User: Which surface of bacterial ketosteroid isomerase does this nanobody cover?

Target: MTNLEKSTTLLKQAYAAFNARDMEGALSTMHADVEWPNGMEGGTVHGHEGVREYWTRQWGMINPHVGPVSFELDSSGSVVVGVHQVVRDLSGKILLDRMVQHVYSVKEGLIQSMTIRD

Starting nanobody: EVQLVESGGGVVQPGGSLRLSCAASGFTVSKYAMSWVRQAPGKGPEWVSRITAYYGIKYYADSVKGRFTISRDNSKNTLYLQMNSLRPEDTALYYCARWDGKKGSDESSSQGTLVTVSS

In silico complex, binder last:
């Protein structure tokens, strides 16, 4: 398997777990010291506990869905994922429906960091 | 150094429109939640609108829903508030703030821009 193929499998697992609200399944794809963006408030959260706190709070405010549609390596070795992002409020009203890029650093088979690129 | 500079205020008749601008420097506006806040003479501050960080989800106070629109232009690192159907009770000093994810927090040291709605 190429590095891109291994990373694609890992990232598909992460997105599926997030969409299913499977917190521990999603965290299992990440390094213990992962850096993850706070897409709502800004800045980054750190580590599994930081991600858990942020996602628990997020899921109490909105109902996001992130559908990966493409995977590519960039020149630095990061994995760039094209994502169809649909965010609803808790009543089901669409708040956001867009394409966005998620840029991942994957190290030793786990997510080390992600950044959001428009 | 974080700086926020508001502009676009002025005197307008009821029913009129204004667009406020908030030029940011020292940080990237799309990476943080941003708010508009207003303070009418003799009153405490009133939250008006927020746009979330990367997601860009927009929220409004009930008093302005349907009349005001928050937006940002990432290429200019600038936050906007389009104010339509202005009423005398919209008269206030308007300022923008970077929201840090906690209630009542702001990083603004700006002076704001005055909006006066009067016939």
């Amino acid at each position: 398997m190429t590095n891109l193929e291994k990373s694609t499998t890992l990232l598909k697992q992460a997105y599926a777990a997030f969409n299913a609200r499977d917190m521990e399944g999603a965290l299992s794809t990440m390094h213990a010291d992962v850096e993850w963006p706070n897409g709502m408030e800004g800045g980054t959260v750190h580590g599994h506990e930081g991600v858990r706190e942020y996602w628990t709070r997020q899921w109490g405010m909105i109902n996001p869905h992130v559908g990966p549609v493409s995977f590519e390596l960039d020149s630095s070795g990061s994995v760039v994922v094209g994502v169809h992002q649909v965010v609803r409020d808790l009543s089901g009203k669409i708040l956001l429906d867009r394409m966005v890029q998620h840029v991942y650093s994957v190290k030793e088979g786990l997510i080390q960091s992600m950044t959001i690129r428009d | 150094e974080v700086q926020l500079v508001e502009s676009g205020g002025g005197v307008v008749q009821p029913g009129g429109s204004l667009r406020l601008s908030c030029a940011a420097s020292g940080f990237t506006v799309s990476k943080y939640a941003m708010s508009w806040v207003r303070q009418a003479p003799g009153k405490g501050p009133e939250w008006v609108s927020r746009i979330t960080a990367y997601y860009g989800i927009k929220y409004y106070a009930d008093s302005v829903k349907g009349r005001f629109t928050i937006s940002r232009d990432n290429s200019k690192n600038t936050l906007y508030l389009q104010m339509n159907s202005l009423r005398p009770e919209d008269t206030a000093l308007y300022y923008c703030a970077r929201w840090d994810g906690k209630k009542g927090s702001d990083e603004s040291s700006s002076q704001g821009t005055l909006v006066t709605v009067s016939s």

Reply: It covers the target's G39, M40 and E41 loop, with neighboring strand residues such as L95, R98 and I116, and a helix bearing R57, Q58 and M61. Numbering is sequential along each chain, with no antibody scheme. All structures and binding effects here come from computed models of the complex, not from measurements.

User: With the starting nanobody as the reference, what does Y55H do?

Reply: Binder Y55 lies against target G39, M40 and I62, hydrogen bonding to G39 through its backbone and Q58 through its side chain. The mutant is predicted to bind worse. It has no reliable pose, but histidine may be too short to span the same contacts.

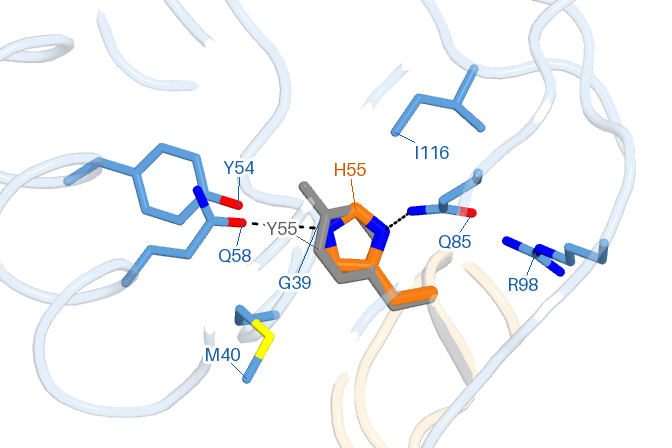
Y55H near target G39, M40 and Q58, with the old side chain gray, the new one orange and target residues blue. Only one of the repeated predictions is pictured each time, with dashes for its possible hydrogen bonds; only those that persist from model to model count as bonds in the text.

User: What about I57Y/Y59L?

Reply: Binder I57 rests on target M40, I62 and L95, a hydrophobic patch that binder Y59 only grazes. The pair is predicted to impair binding severely. No dependable pose emerges; tyrosine might crowd the patch, but either substitution could be responsible.

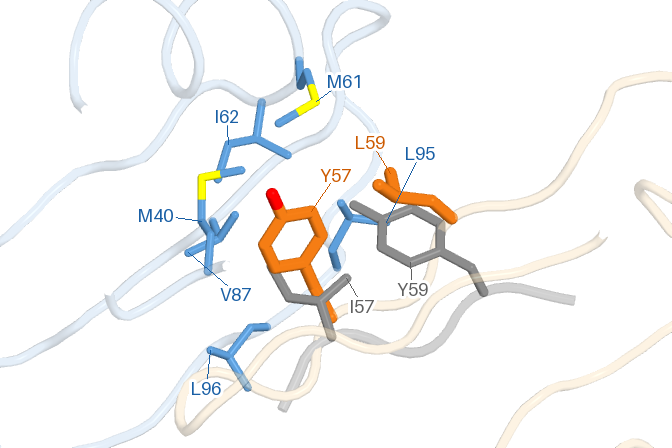
I57Y/Y59L beside target M40, I62 and L95.

User: How does Y54Q fare?

Reply: Binder Y54 contacts target N38, G39 and I116, while its backbone hydrogen bonds to G39 and R98. This mutant is predicted to bind far better and becomes the reference. Glutamine keeps both backbone bonds, still touches I116 and adds a hydrogen bond to that residue's backbone. Binder A53 also gains packing and a backbone bond with target G39. A slimmer, flexible amide probably suits this strand's available backbone groups and lets the binder loop settle closer.

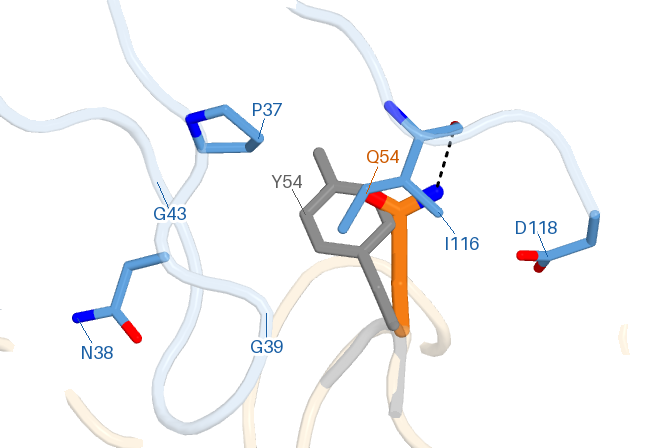
Y54Q among target N38, G39 and I116.

User: And Y32W/Y55N?

Reply: Binder Y32 brushes target E41, G42 and G43. Binder Y55 has its earlier contacts and now reaches target I116 too. Predicted binding is much worse than for the reference. Without a trustworthy pose the cause is uncertain, though asparagine would offer little of the tyrosine ring's packing surface.

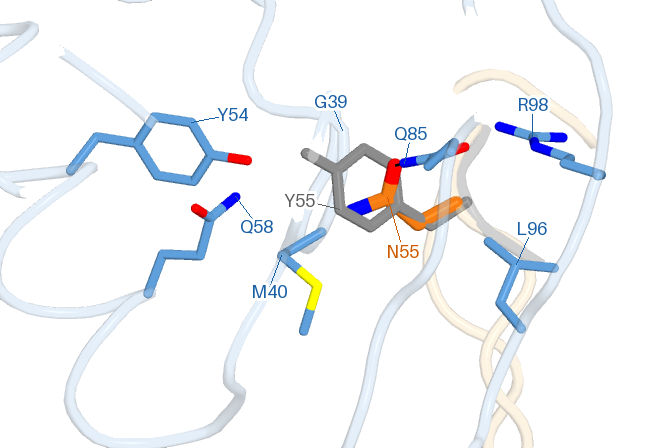
Y55N with target G39, M40 and Q58.

User: What happens with K31T/Y55D?

Reply: Binder K31 makes only glancing contact with target G42 and G43, whereas Y55 sits against the target's M40 loop. Together these substitutions are predicted to impair binding greatly. The pose is unresolved. Placing a charged aspartate beside hydrophobic residues could be costly, although its effect is not separated from that of K31T.

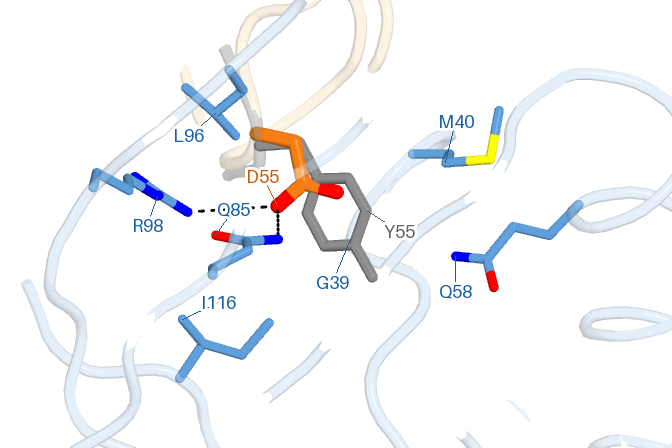
Y55D near target G39, M40 and R98.

User: What does A53M/W99N do?

Reply: Binder A53 nestles against target G39 and E41, with backbone bonds to G39 and M40, and binder W99 leans on target E41. The mutant is predicted to bind far worse, with no convincing placement. Methionine may not fit where the backbones approach so closely, and asparagine may lack the breadth to replace tryptophan.

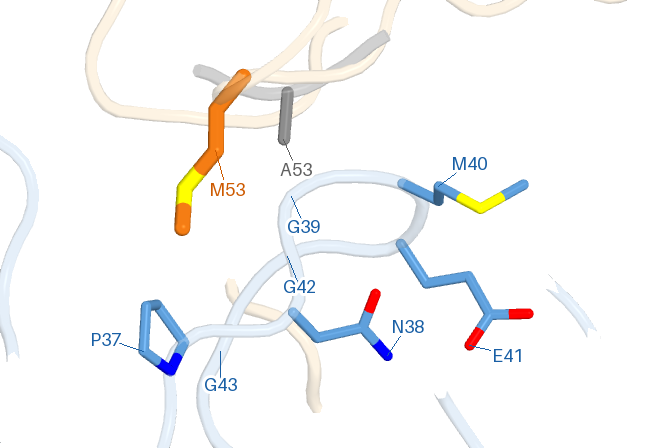
A53M beside target G39, M40 and E41.

User: How about Y32T/T52L?

Reply: Binder Y32 skims target E41 through G43, and binder T52 contacts target M40. This pair is predicted to improve binding, so it joins Y54Q in the reference. T32 just grazes E41, L52 stays on M40, and binder W99 gains contact with target M61, while binder A53 loses its packing and bond with target G39. Leucine plausibly complements the nonpolar methionine, but neither substitution can take the credit alone.

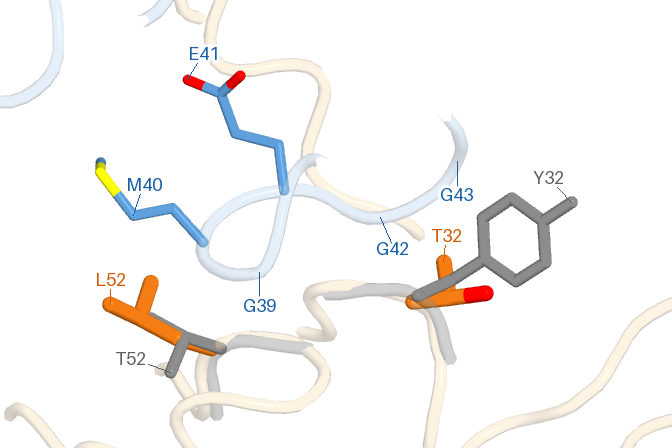
Y32T/T52L around target M40, E41 and G42.

User: What is the effect of Y55T?

Reply: Binder Y55 still covers target G39, M40 and I62 and bonds to Q58. Threonine here is predicted to impair binding sharply. Its contacts cannot be assigned with confidence, but as a lone substitution it suggests that tyrosine's ring and far-reaching hydroxyl matter.

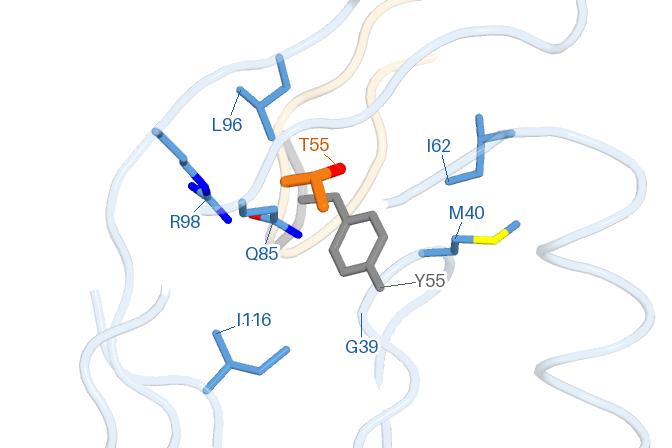
Y55T with target G39, M40 and I62.

User: And L52T/G101E?

Reply: Binder L52 rests on target M40, while binder G101 scarcely meets target E41 and R57. Predicted binding is about the same, and the reference stands. T52 keeps the M40 contact, and E101 brushes target G42 through T44. Binder W99 loses target M61, but A53 regains its bond to target G39 and Y55 reaches target I116. These shifts may cancel, which cautions against treating leucine as essential.

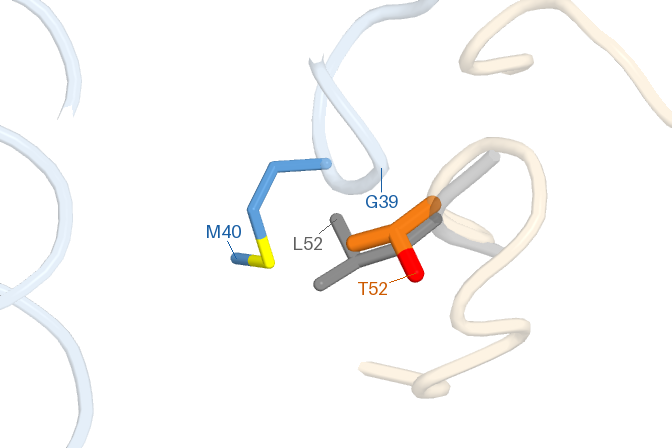
L52T beside target G39 and M40.

User: What about G101D alone?

Reply: Binder G101 lies at the fringe, lightly touching target E41 and R57. The substitution is predicted to leave binding essentially unchanged and is not kept. Aspartate only skims target G43 and T44, apparently finding no strong partner. Binder W99 again parts from target M61, so that contact seems dispensable.

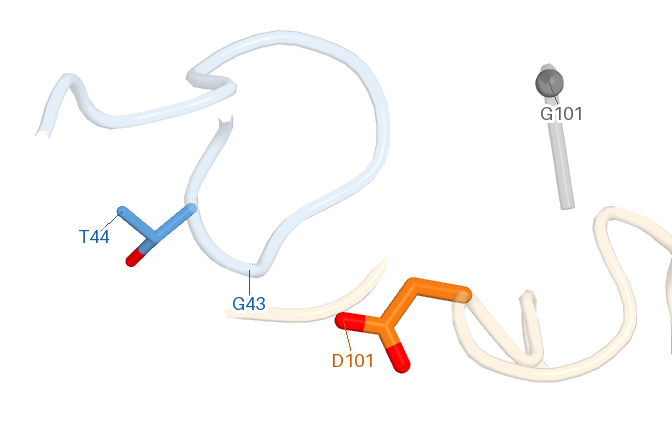
G101D near target G43 and T44, with the old binder laid onto the new pose.

User: How does T32R/A53L compare?

Reply: Binder T32 grazes target E41; binder A53 presses against it and shares a backbone bond with target M40. This mutant is predicted to bind much worse, and its pose is uncertain. As with A53M, bulk may force the backbones apart, though both mutants carry a second substitution.

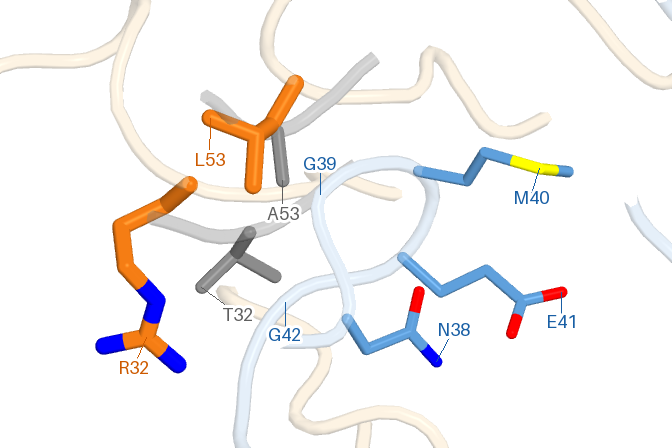
T32R/A53L around target G39, M40 and E41.

User: What does L52M change?

Reply: Binder L52's packing partner is target M40. With methionine, the nanobody is predicted to bind worse. M52 still meets M40, and binder W99 loses target M61, as it also does in neutral mutants. The contacts therefore leave the decline unexplained.

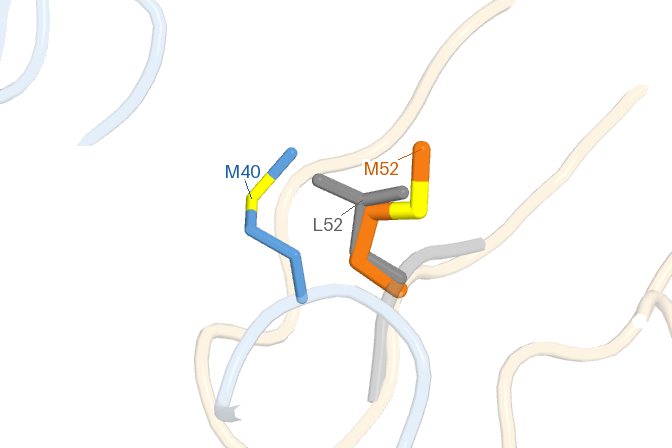
L52M next to target M40.

User: And A33Y?

Reply: Binder A33 sits against target E41, and their backbones share a hydrogen bond. Tyrosine is predicted to impair binding heavily. It still touches E41, but the bond disappears, as does binder W99's contact with target M61. The large ring probably holds the two backbones too far apart.

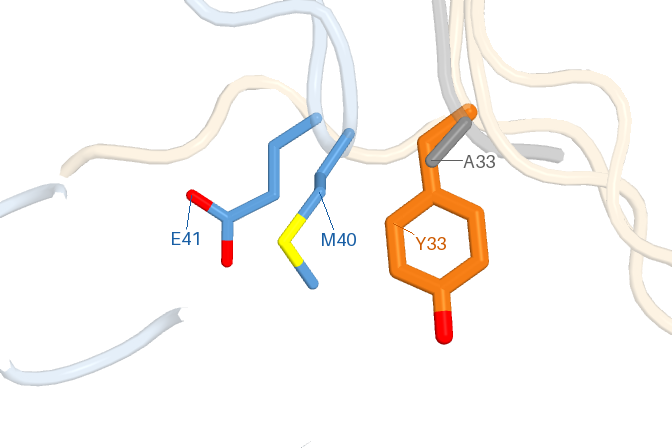
A33Y beside target M40 and E41.

User: What happens with K102R?

Reply: Binder K102 lies along target R57. The mutant is predicted to bind about as well as the reference, so lysine stays. Arginine packs there too, bringing its positive charge close to that of R57. Exchanging one long cationic side chain for another likely offers little beside a like charge.

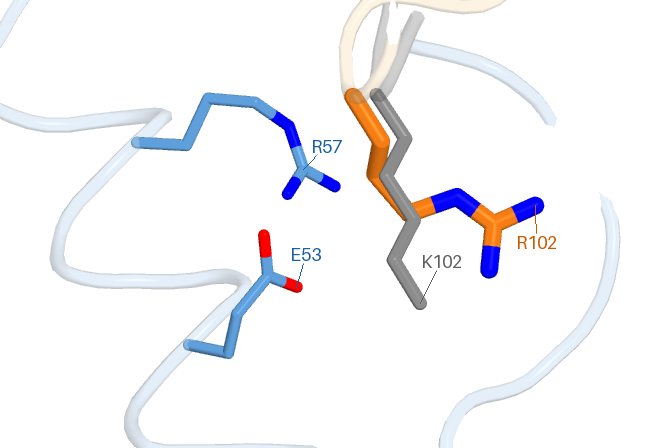
K102R near target E53 and R57.

User: How does L52Y fare?

Reply: Binder L52 contacts target M40, just ahead of the binder's backbone-bonded stretch from 53 to 55. Far worse binding is predicted. Tyrosine reaches target M40, E41 and M61, and binder Y55 and I57 gain contacts with target V87 and I62, respectively. However, Y55 loses its backbone bond to target G39, A53 comes off target E41, and Q54 bonds to target R98 through its side chain instead of its backbone. The ring seems to displace the binder loop, at a cost that extra contacts do not repay.

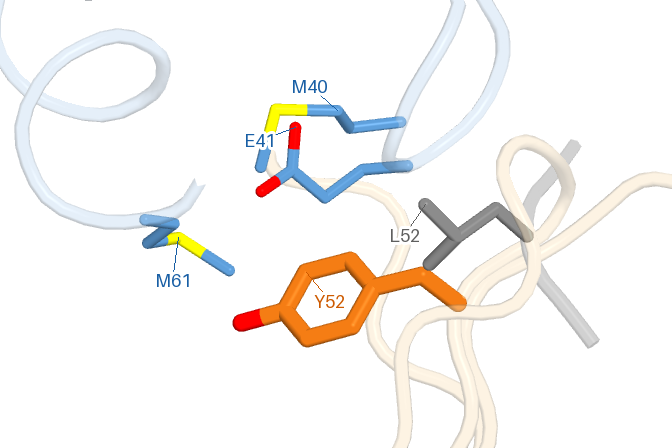
L52Y among target M40, E41 and M61.

User: What about G101S?

Reply: Binder G101 has only faint contact with target E41 and R57. Serine is predicted to impair binding. It makes no consistent target contact, and binder W99 loses target M61. Since aspartate is tolerated here with the same loss, the reason is unclear.

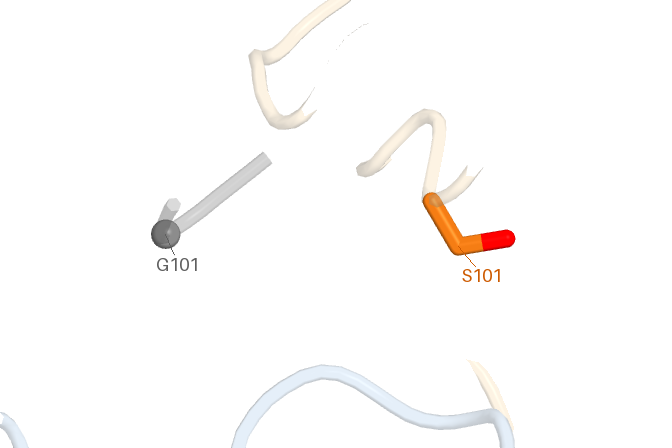
G101S, with the old binder laid onto the new pose and no target residue close enough to draw.

User: Which design ranks highest overall?

Reply: The Y32T/T52L/Y54Q mutant, which is predicted to bind far better than the starting nanobody. Its interface is modelled with moderate confidence.

Its sequence is: EVQLVESGGGVVQPGGSLRLSCAASGFTVSKTAMSWVRQAPGKGPEWVSRILAQYGIKYYADSVKGRFTISRDNSKNTLYLQMNSLRPEDTALYYCARWDGKKGSDESSSQGTLVTVSS

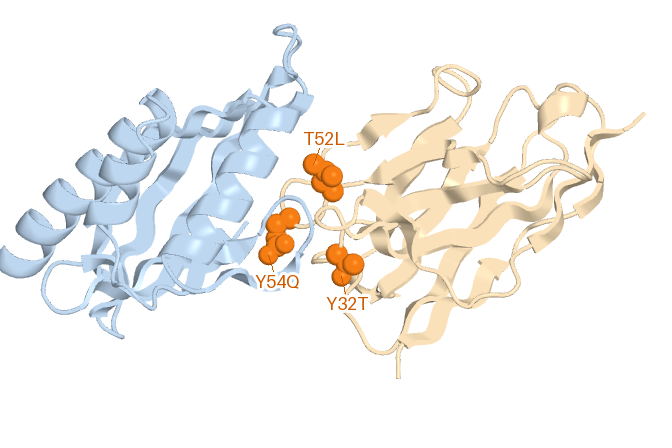
The whole complex, with the target pale blue, the binder pale orange and the Y32T/T52L/Y54Q side chains as orange spheres.

User: What does this target want from a binder?

Reply: The predictions favor close backbone pairing with the target loop: binder A33 with E41, A53 with M40, and Q54 and Y55 with G39. That fit prefers a small side chain at binder position 33 and probably 53, glutamine over tyrosine at 54, and tyrosine at 55 to cover target M40 and I62 while bonding to Q58. At binder position 52, a compact branched residue such as leucine or threonine suits target M40.

Around this core in the best model, binder I57 rests on target V87, L95 and L96, Y59 on L95, W99 on E41 and M61, and K102 on R57. Keeping the hydrophobic residues among these looks favorable, though the evidence comes from paired substitutions, and the changes at binder 101 and 102 bring no predicted gain. Above all, the predictions favor avoiding shorter polar residues at 55 and added bulk at 33, 52 and probably 53, even when it creates more contacts.